A binder for this site on the TATA-binding protein (TBP) of Hexamita inflata has to cover a mixed surface. Its β-strands expose greasy leucine, isoleucine and tyrosine side chains among lysine, arginine and small polar groups. Burying the first kind pays only if the second can still find partners or water.

The target sequence is: MTEASLQSNQEQISKMARSIKFKIENYTALANFDSEMDLGVIFSNIKNSNVRTTNTCVQFDIFNASTQVKIYQSGACLVIGCQSLQQVEQSFKIISKLMRKIQQPHILKQYSIYQTLASGFFPRPIYLELLFKVLQNSHYDPEIFPGLMYRNQEKDLPFHLTIMGNGSFVIGGLAGEEEIVKAITSLLPDVQRCYCEAK

The starting binder, a nanobody, is: DVQLVESGGGLVQPGGSLRLSCAASGDISGVITMGWYRQAPGKQRELVATIIGKGDINYADSVKGRFTISRDNAKNTVYLQMNSLRPEDTAVYYCNAIILDPGDDPAAYWGQGTLVTVSS

Residues are numbered sequentially along each chain, not by an antibody scheme. All structures and effects on binding here are computed, and none is measured. Each round mutates the binder, starting from the best design so far and being compared with it.

Round 1. Are Ile32Leu, Ile98Leu and Pro102Val together likely to hurt the interaction?

Prediction: Yes, badly, so the starting design stays. Ile32 in CDR1 lies against the target's Leu30, Leu78 and Tyr114, Ile98 in CDR3 against its Tyr72, and Pro102 against its His160 and Gly173. The variant cannot be placed reliably, so its contacts offer no explanation.

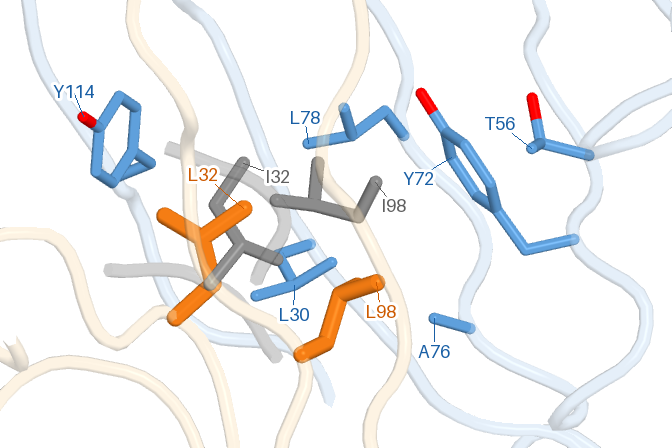
Ile32Leu and Ile98Leu near the target's Leu30, Tyr72, Leu78 and Tyr114, with old side chains gray, new ones orange and target residues blue. Throughout, dashed lines are the polar contacts of just the one model drawn; the text follows the consensus of the predictions, so the two can differ.

Round 2. How does Pro102Trp alter recognition of the target?

Prediction: Recognition improves, and the mutation is carried forward. Tryptophan keeps the contact with the target's His160 and trades Gly173 for Arg151. Its broad ring probably suits the flat faces of histidine and arginine, outweighing a lost contact between binder Trp110 and target Thr56.

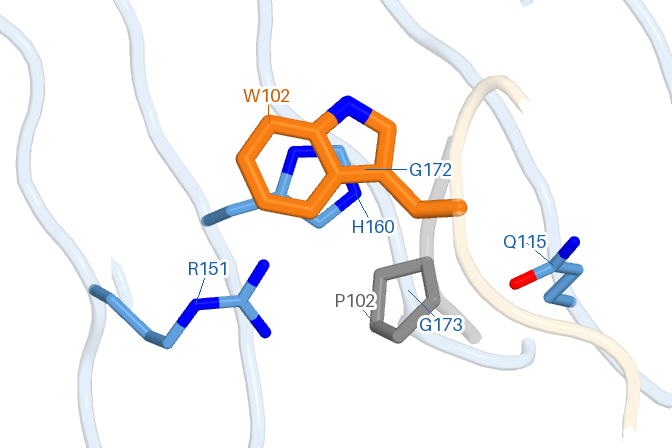
Pro102Trp with the target's Arg151, His160 and Gly173.

Round 3. Might a variant with Gly30Leu, Ile32Ser and Pro106Gly bind more poorly?

Prediction: Yes, much more poorly, and it is dropped. The binder shifts. Leu30 meets the target's Pro158 but lacks glycine's backbone hydrogen bond to Tyr114, while Ser32 all but leaves the hydrophobic patch. Gly106 swaps packing on the target's Lys70 and Ile80 for a backbone bond to Tyr72. Lost nonpolar contact is a plausible cause.

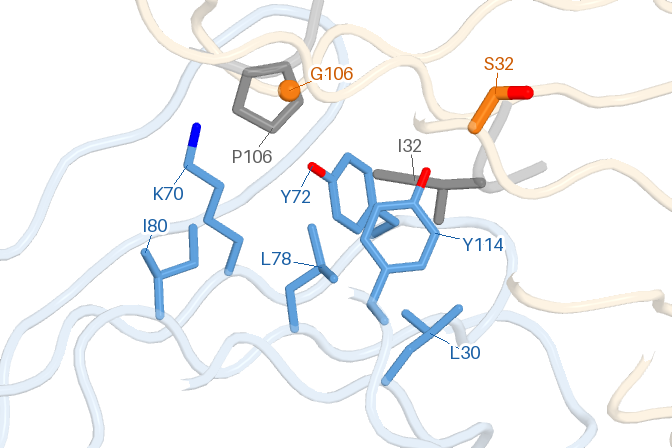
Pro106Gly and Ile32Ser with the target's Leu30, Lys70, Tyr72, Ile80 and Tyr114.

Round 4. Do Ile57Lys, Asp104Asn and Pro106Asp improve on the best design so far?

Prediction: Yes, binding improves, and all three are kept. In CDR3, Asp106 forms a salt bridge with the target's Lys70 and hydrogen bonds to Thr56 and Tyr72. Asn104, unlike the aspartate it replaces, settles against the target's Ile80 and bonds to Lys70 through its backbone. Position 57 in CDR2 only grazes the target's Asp34, before and after. The credit cannot be divided.

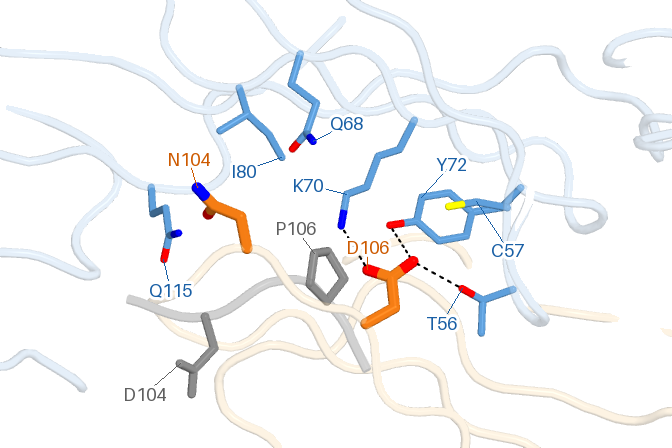
Pro106Asp and Asp104Asn with the target's Thr56, Lys70, Tyr72 and Ile80.

Round 5. Will Ile32Val, Asp56Thr and Ile98Ser harm the interaction?

Prediction: Yes, severely, and they are discarded. Both isoleucines cover the target's Tyr72, and Asp56 in CDR2 hydrogen-bonds to its Asn32. Smaller side chains may leave the tyrosine poorly covered, but no dependable pose emerges to confirm this.

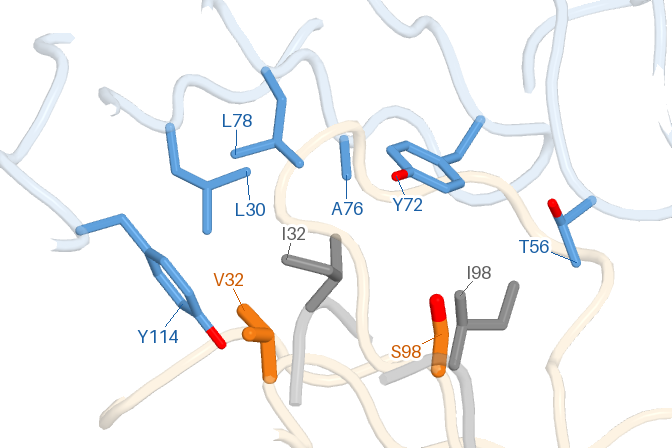
Ile32Val and Ile98Ser, laid onto the earlier design's pose, near the target's Tyr72, Leu78 and Tyr114.

Round 6. What do Asp56Ser, Asn58Lys and Asn104Gly do to recognition?

Prediction: It worsens greatly, so none is kept. Asp56 and Asn58 both hydrogen-bond to the target's Asn32, and Asn58 also bonds to the backbone of its Ser74. Ser56 hardly reaches, and Lys58 turns to the backbone of target Phe33. Gly104 only brushes the target's Lys70 and Ile80. Two polar anchoring regions seem to loosen at once.

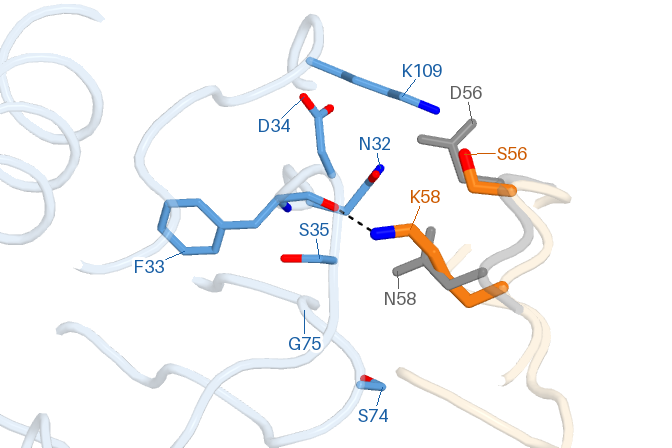
Asn58Lys and Asp56Ser with the target's Asn32, Phe33 and Ser74.

Round 7. Should Asp106Pro be expected to weaken binding?

Prediction: Yes, sharply, and Asp106 stays. Proline cannot make aspartate's side-chain bonds to the target's Thr56, Lys70 and Tyr72, and the variant finds no convincing pose. Earlier designs accommodated proline here, so its effect apparently depends on the accompanying Lys57 or Asn104.

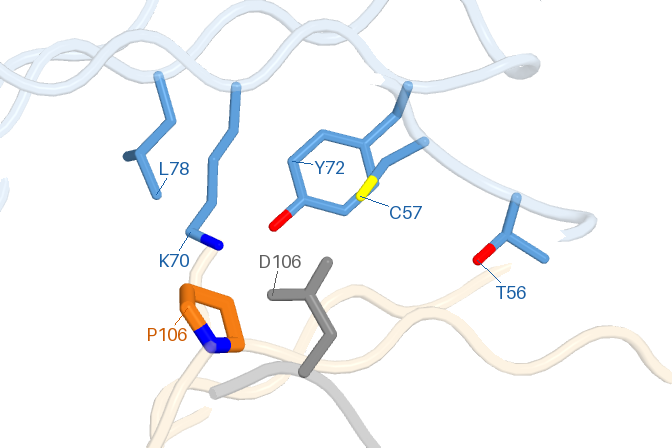
Asp106Pro with the target's Thr56, Lys70 and Tyr72.

Round 8. Does Gly30Val give better binding than the best design so far?

Prediction: No, binding declines, and glycine is retained. Valine rests against the target's Tyr114 in place of glycine's backbone hydrogen bond. Binder Ile32 loses that tyrosine, and Asn58 loses its bond to target Asn32, despite new contacts elsewhere. A side chain here may disturb how CDR1 sits.

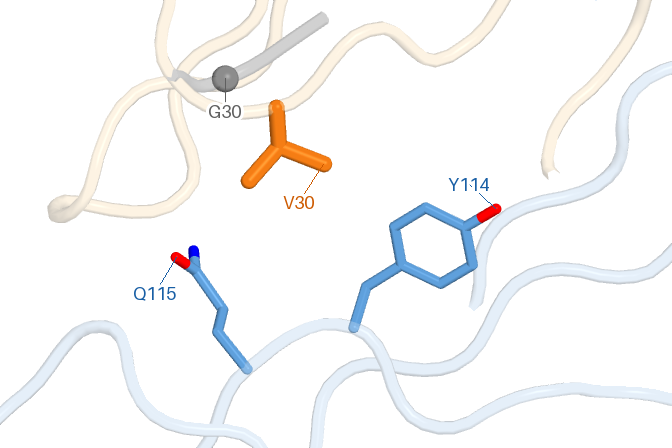
Gly30Val with the target's Tyr114 and Gln115.

Round 9. Are Gly30Asn, Ile52Val and Ile98Phe likely to impair the interaction?

Prediction: Yes, heavily, and they are set aside. Gly30 bonds to the target's Tyr114, Ile52 in CDR2 fits against its Leu30, Asn32, Gly75 and Ala76, and Ile98 meets its Thr56 and Tyr72. Without a trustworthy pose for the variant, the cause remains open.

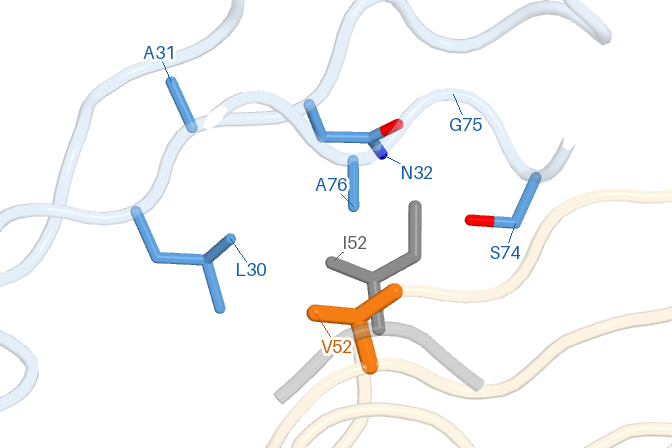
Ile52Val, laid onto the earlier design's pose, near the target's Leu30, Asn32, Gly75 and Ala76.

Round 10. How do Trp102Gln, Asp106Trp and Ala108Tyr change recognition?

Prediction: It becomes far worse, and nothing is carried forward. The binder adopts a different pose. Gln102 leaves the target's Arg151 and His160, and Trp106 takes over that patch, abandoning Lys70 and Tyr72. Tyr108 lands on target Ile144, whereas alanine skimmed Thr56. The new aromatic contacts apparently cannot replace the original fit.

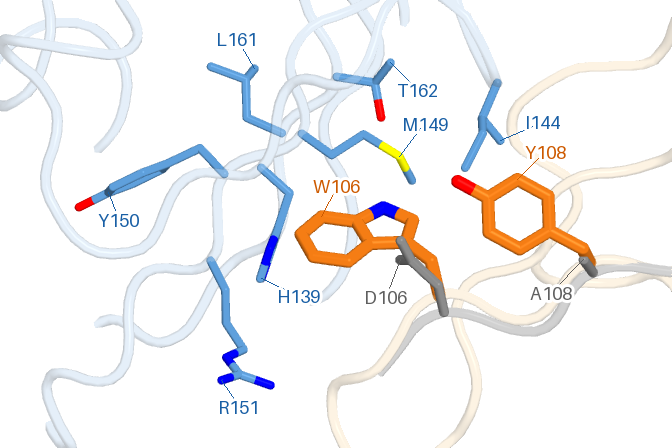
Asp106Trp and Ala108Tyr, with the old binder laid onto the new pose, near the target's Ile144, Met149, Tyr150 and Arg151.

Round 11. Might the Asp106Ala variant bind more poorly?

Prediction: No, binding should be similar, and the best design so far stands. Alanine touches the target's Lys70 but gives up the salt bridge and hydrogen bonds. Binder Leu100 and Asp101 gain contacts with target Gln115, and Asn104 with Asn26, perhaps compensating. The charge is therefore dispensable, and proline's trouble in round 7 may lie in its rigid backbone.

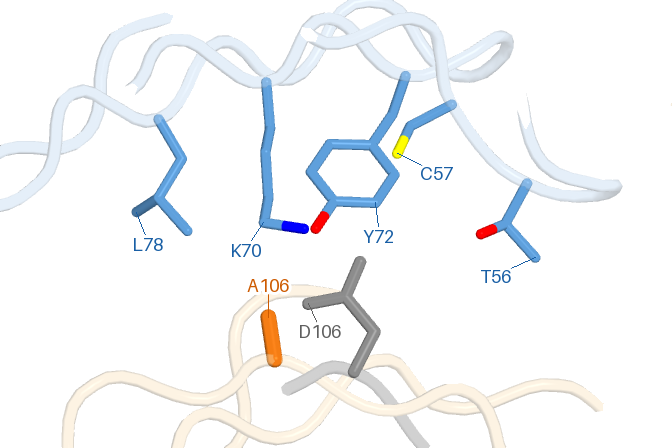
Asp106Ala with the target's Thr56, Lys70 and Tyr72.

Round 12. Is binding improved by Ile52Met, Asp56Glu and Asn58Tyr?

Prediction: No, it falls steeply, and the variant is dropped. Met52 keeps the target's Leu30 and Asn32 but loses Gly75 and Ala76. Glu56 finds no lasting partner, and Tyr58 leans on target Ser35, so both hydrogen bonds to Asn32 vanish. Longer side chains seem ill suited to this close fit.

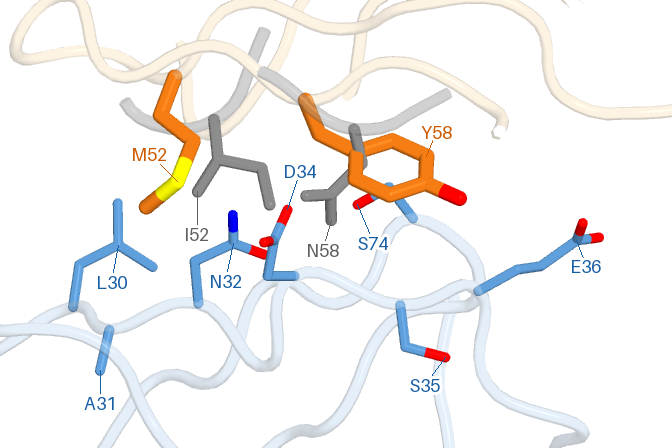
Ile52Met and Asn58Tyr with the target's Leu30, Asn32, Ser35 and Ser74.

Round 13. Would Trp102Glu, Asn104Ser and Asp106Gln hurt the interaction?

Prediction: Yes, greatly, so they are not kept. Glu102 forms a salt bridge with the target's Arg151 and still meets His160. Ser104 keeps target Ile80 and Gln106 keeps Tyr72, but both lose Lys70. Since alanine is tolerated at 106, the missing ring at 102 or the change at 104 may matter more.

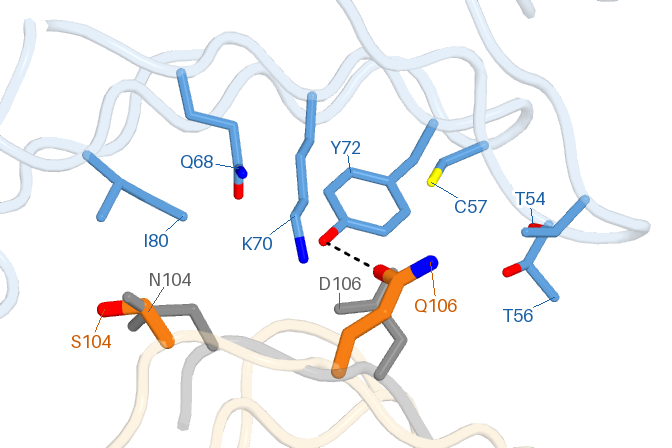
Asp106Gln and Asn104Ser with the target's Thr56, Lys70, Tyr72 and Ile80.

Round 14. How does Ile52Thr affect recognition?

Prediction: Recognition worsens, and isoleucine stays. Threonine only grazes the target's Leu30 and loses Asn32, Gly75 and Ala76. Binder Asp56 and Asn58 also lose their bonds to Asn32, suggesting that isoleucine's nonpolar bulk and shape help position its polar neighbours.

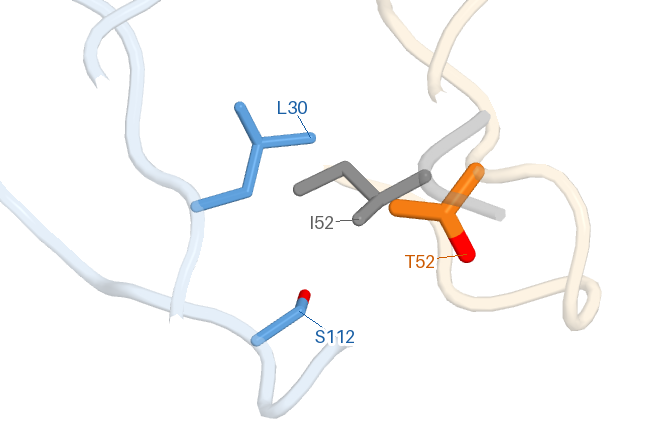
Ile52Thr, with the old binder laid onto the new pose, near the target's Leu30 and Ser112.

Round 15. Is poorer binding expected with Asp27Glu, Leu100Arg and Asn104Gly?

Prediction: Yes, it is poorer, and they are discarded. The binder shifts, and Glu27 in CDR1 lacks aspartate's salt bridge to the target's Arg151. Arg100 gives up leucine's contact with target Leu78, a poor partner for a charge, and Gly104 loses Lys70 and Ile80. Any of these could contribute.

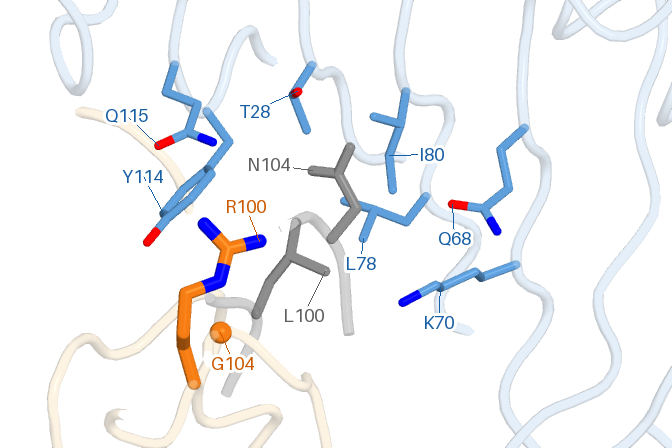
Leu100Arg and Asn104Gly with the target's Lys70, Leu78, Ile80 and Tyr114.

Round 16. Does Thr50Gln bind better than the best design so far?

Prediction: No, binding declines, and threonine remains. In CDR2, glutamine hydrogen-bonds to the target's Ser74, which threonine simply sits against. However, binder Thr33 loses that serine, Ile52 loses target Gly75, and Asp56 loses its bond to Asn32. The longer side chain probably displaces its neighbours.

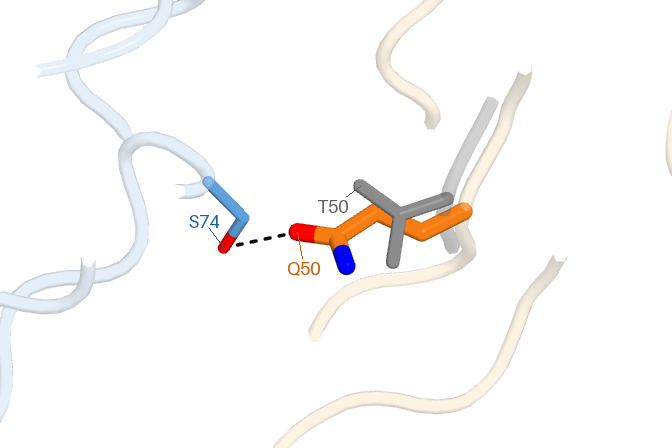
Thr50Gln with the target's Ser74.

The best design overall comes from round 4 and carries Ile57Lys, Pro102Trp, Asp104Asn and Pro106Asp. It is predicted to bind far better than the start, with moderate confidence in the modelled interface.

Its sequence is: DVQLVESGGGLVQPGGSLRLSCAASGDISGVITMGWYRQAPGKQRELVATIIGKGDKNYADSVKGRFTISRDNAKNTVYLQMNSLRPEDTAVYYCNAIILDWGNDDAAYWGQGTLVTVSS

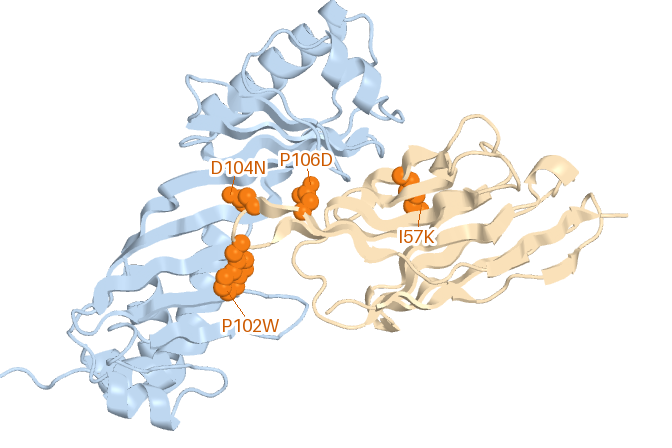
The final complex, with the target pale blue, the binder pale orange and side chains that differ from the start as orange spheres.

For this target, the predictions favor a broad aromatic ring at binder position 102, against the target's Arg151 and His160. They favor a compact CDR2, with Thr50 against target Ser74, Ile52 over Leu30, Gly75 and Ala76, and short polar Asp56 and Asn58 bonding to Asn32. In CDR1, glycine is preferred at 30, where the backbone meets target Tyr114.

The favored design also covers the target's Tyr72, Leu78 and Tyr114 with Ile32, Ile98 and Leu100, sets Asn104 beside Lys70 and Ile80, and pairs Asp27 with Arg151, though none of these positions is tested alone. Position 106 accepts aspartate or alanine, but not proline in the final background. The predictions argue against lengthening CDR2's contact residues, thinning the hydrophobic cover, or gaining one polar bond at the expense of the surrounding fit.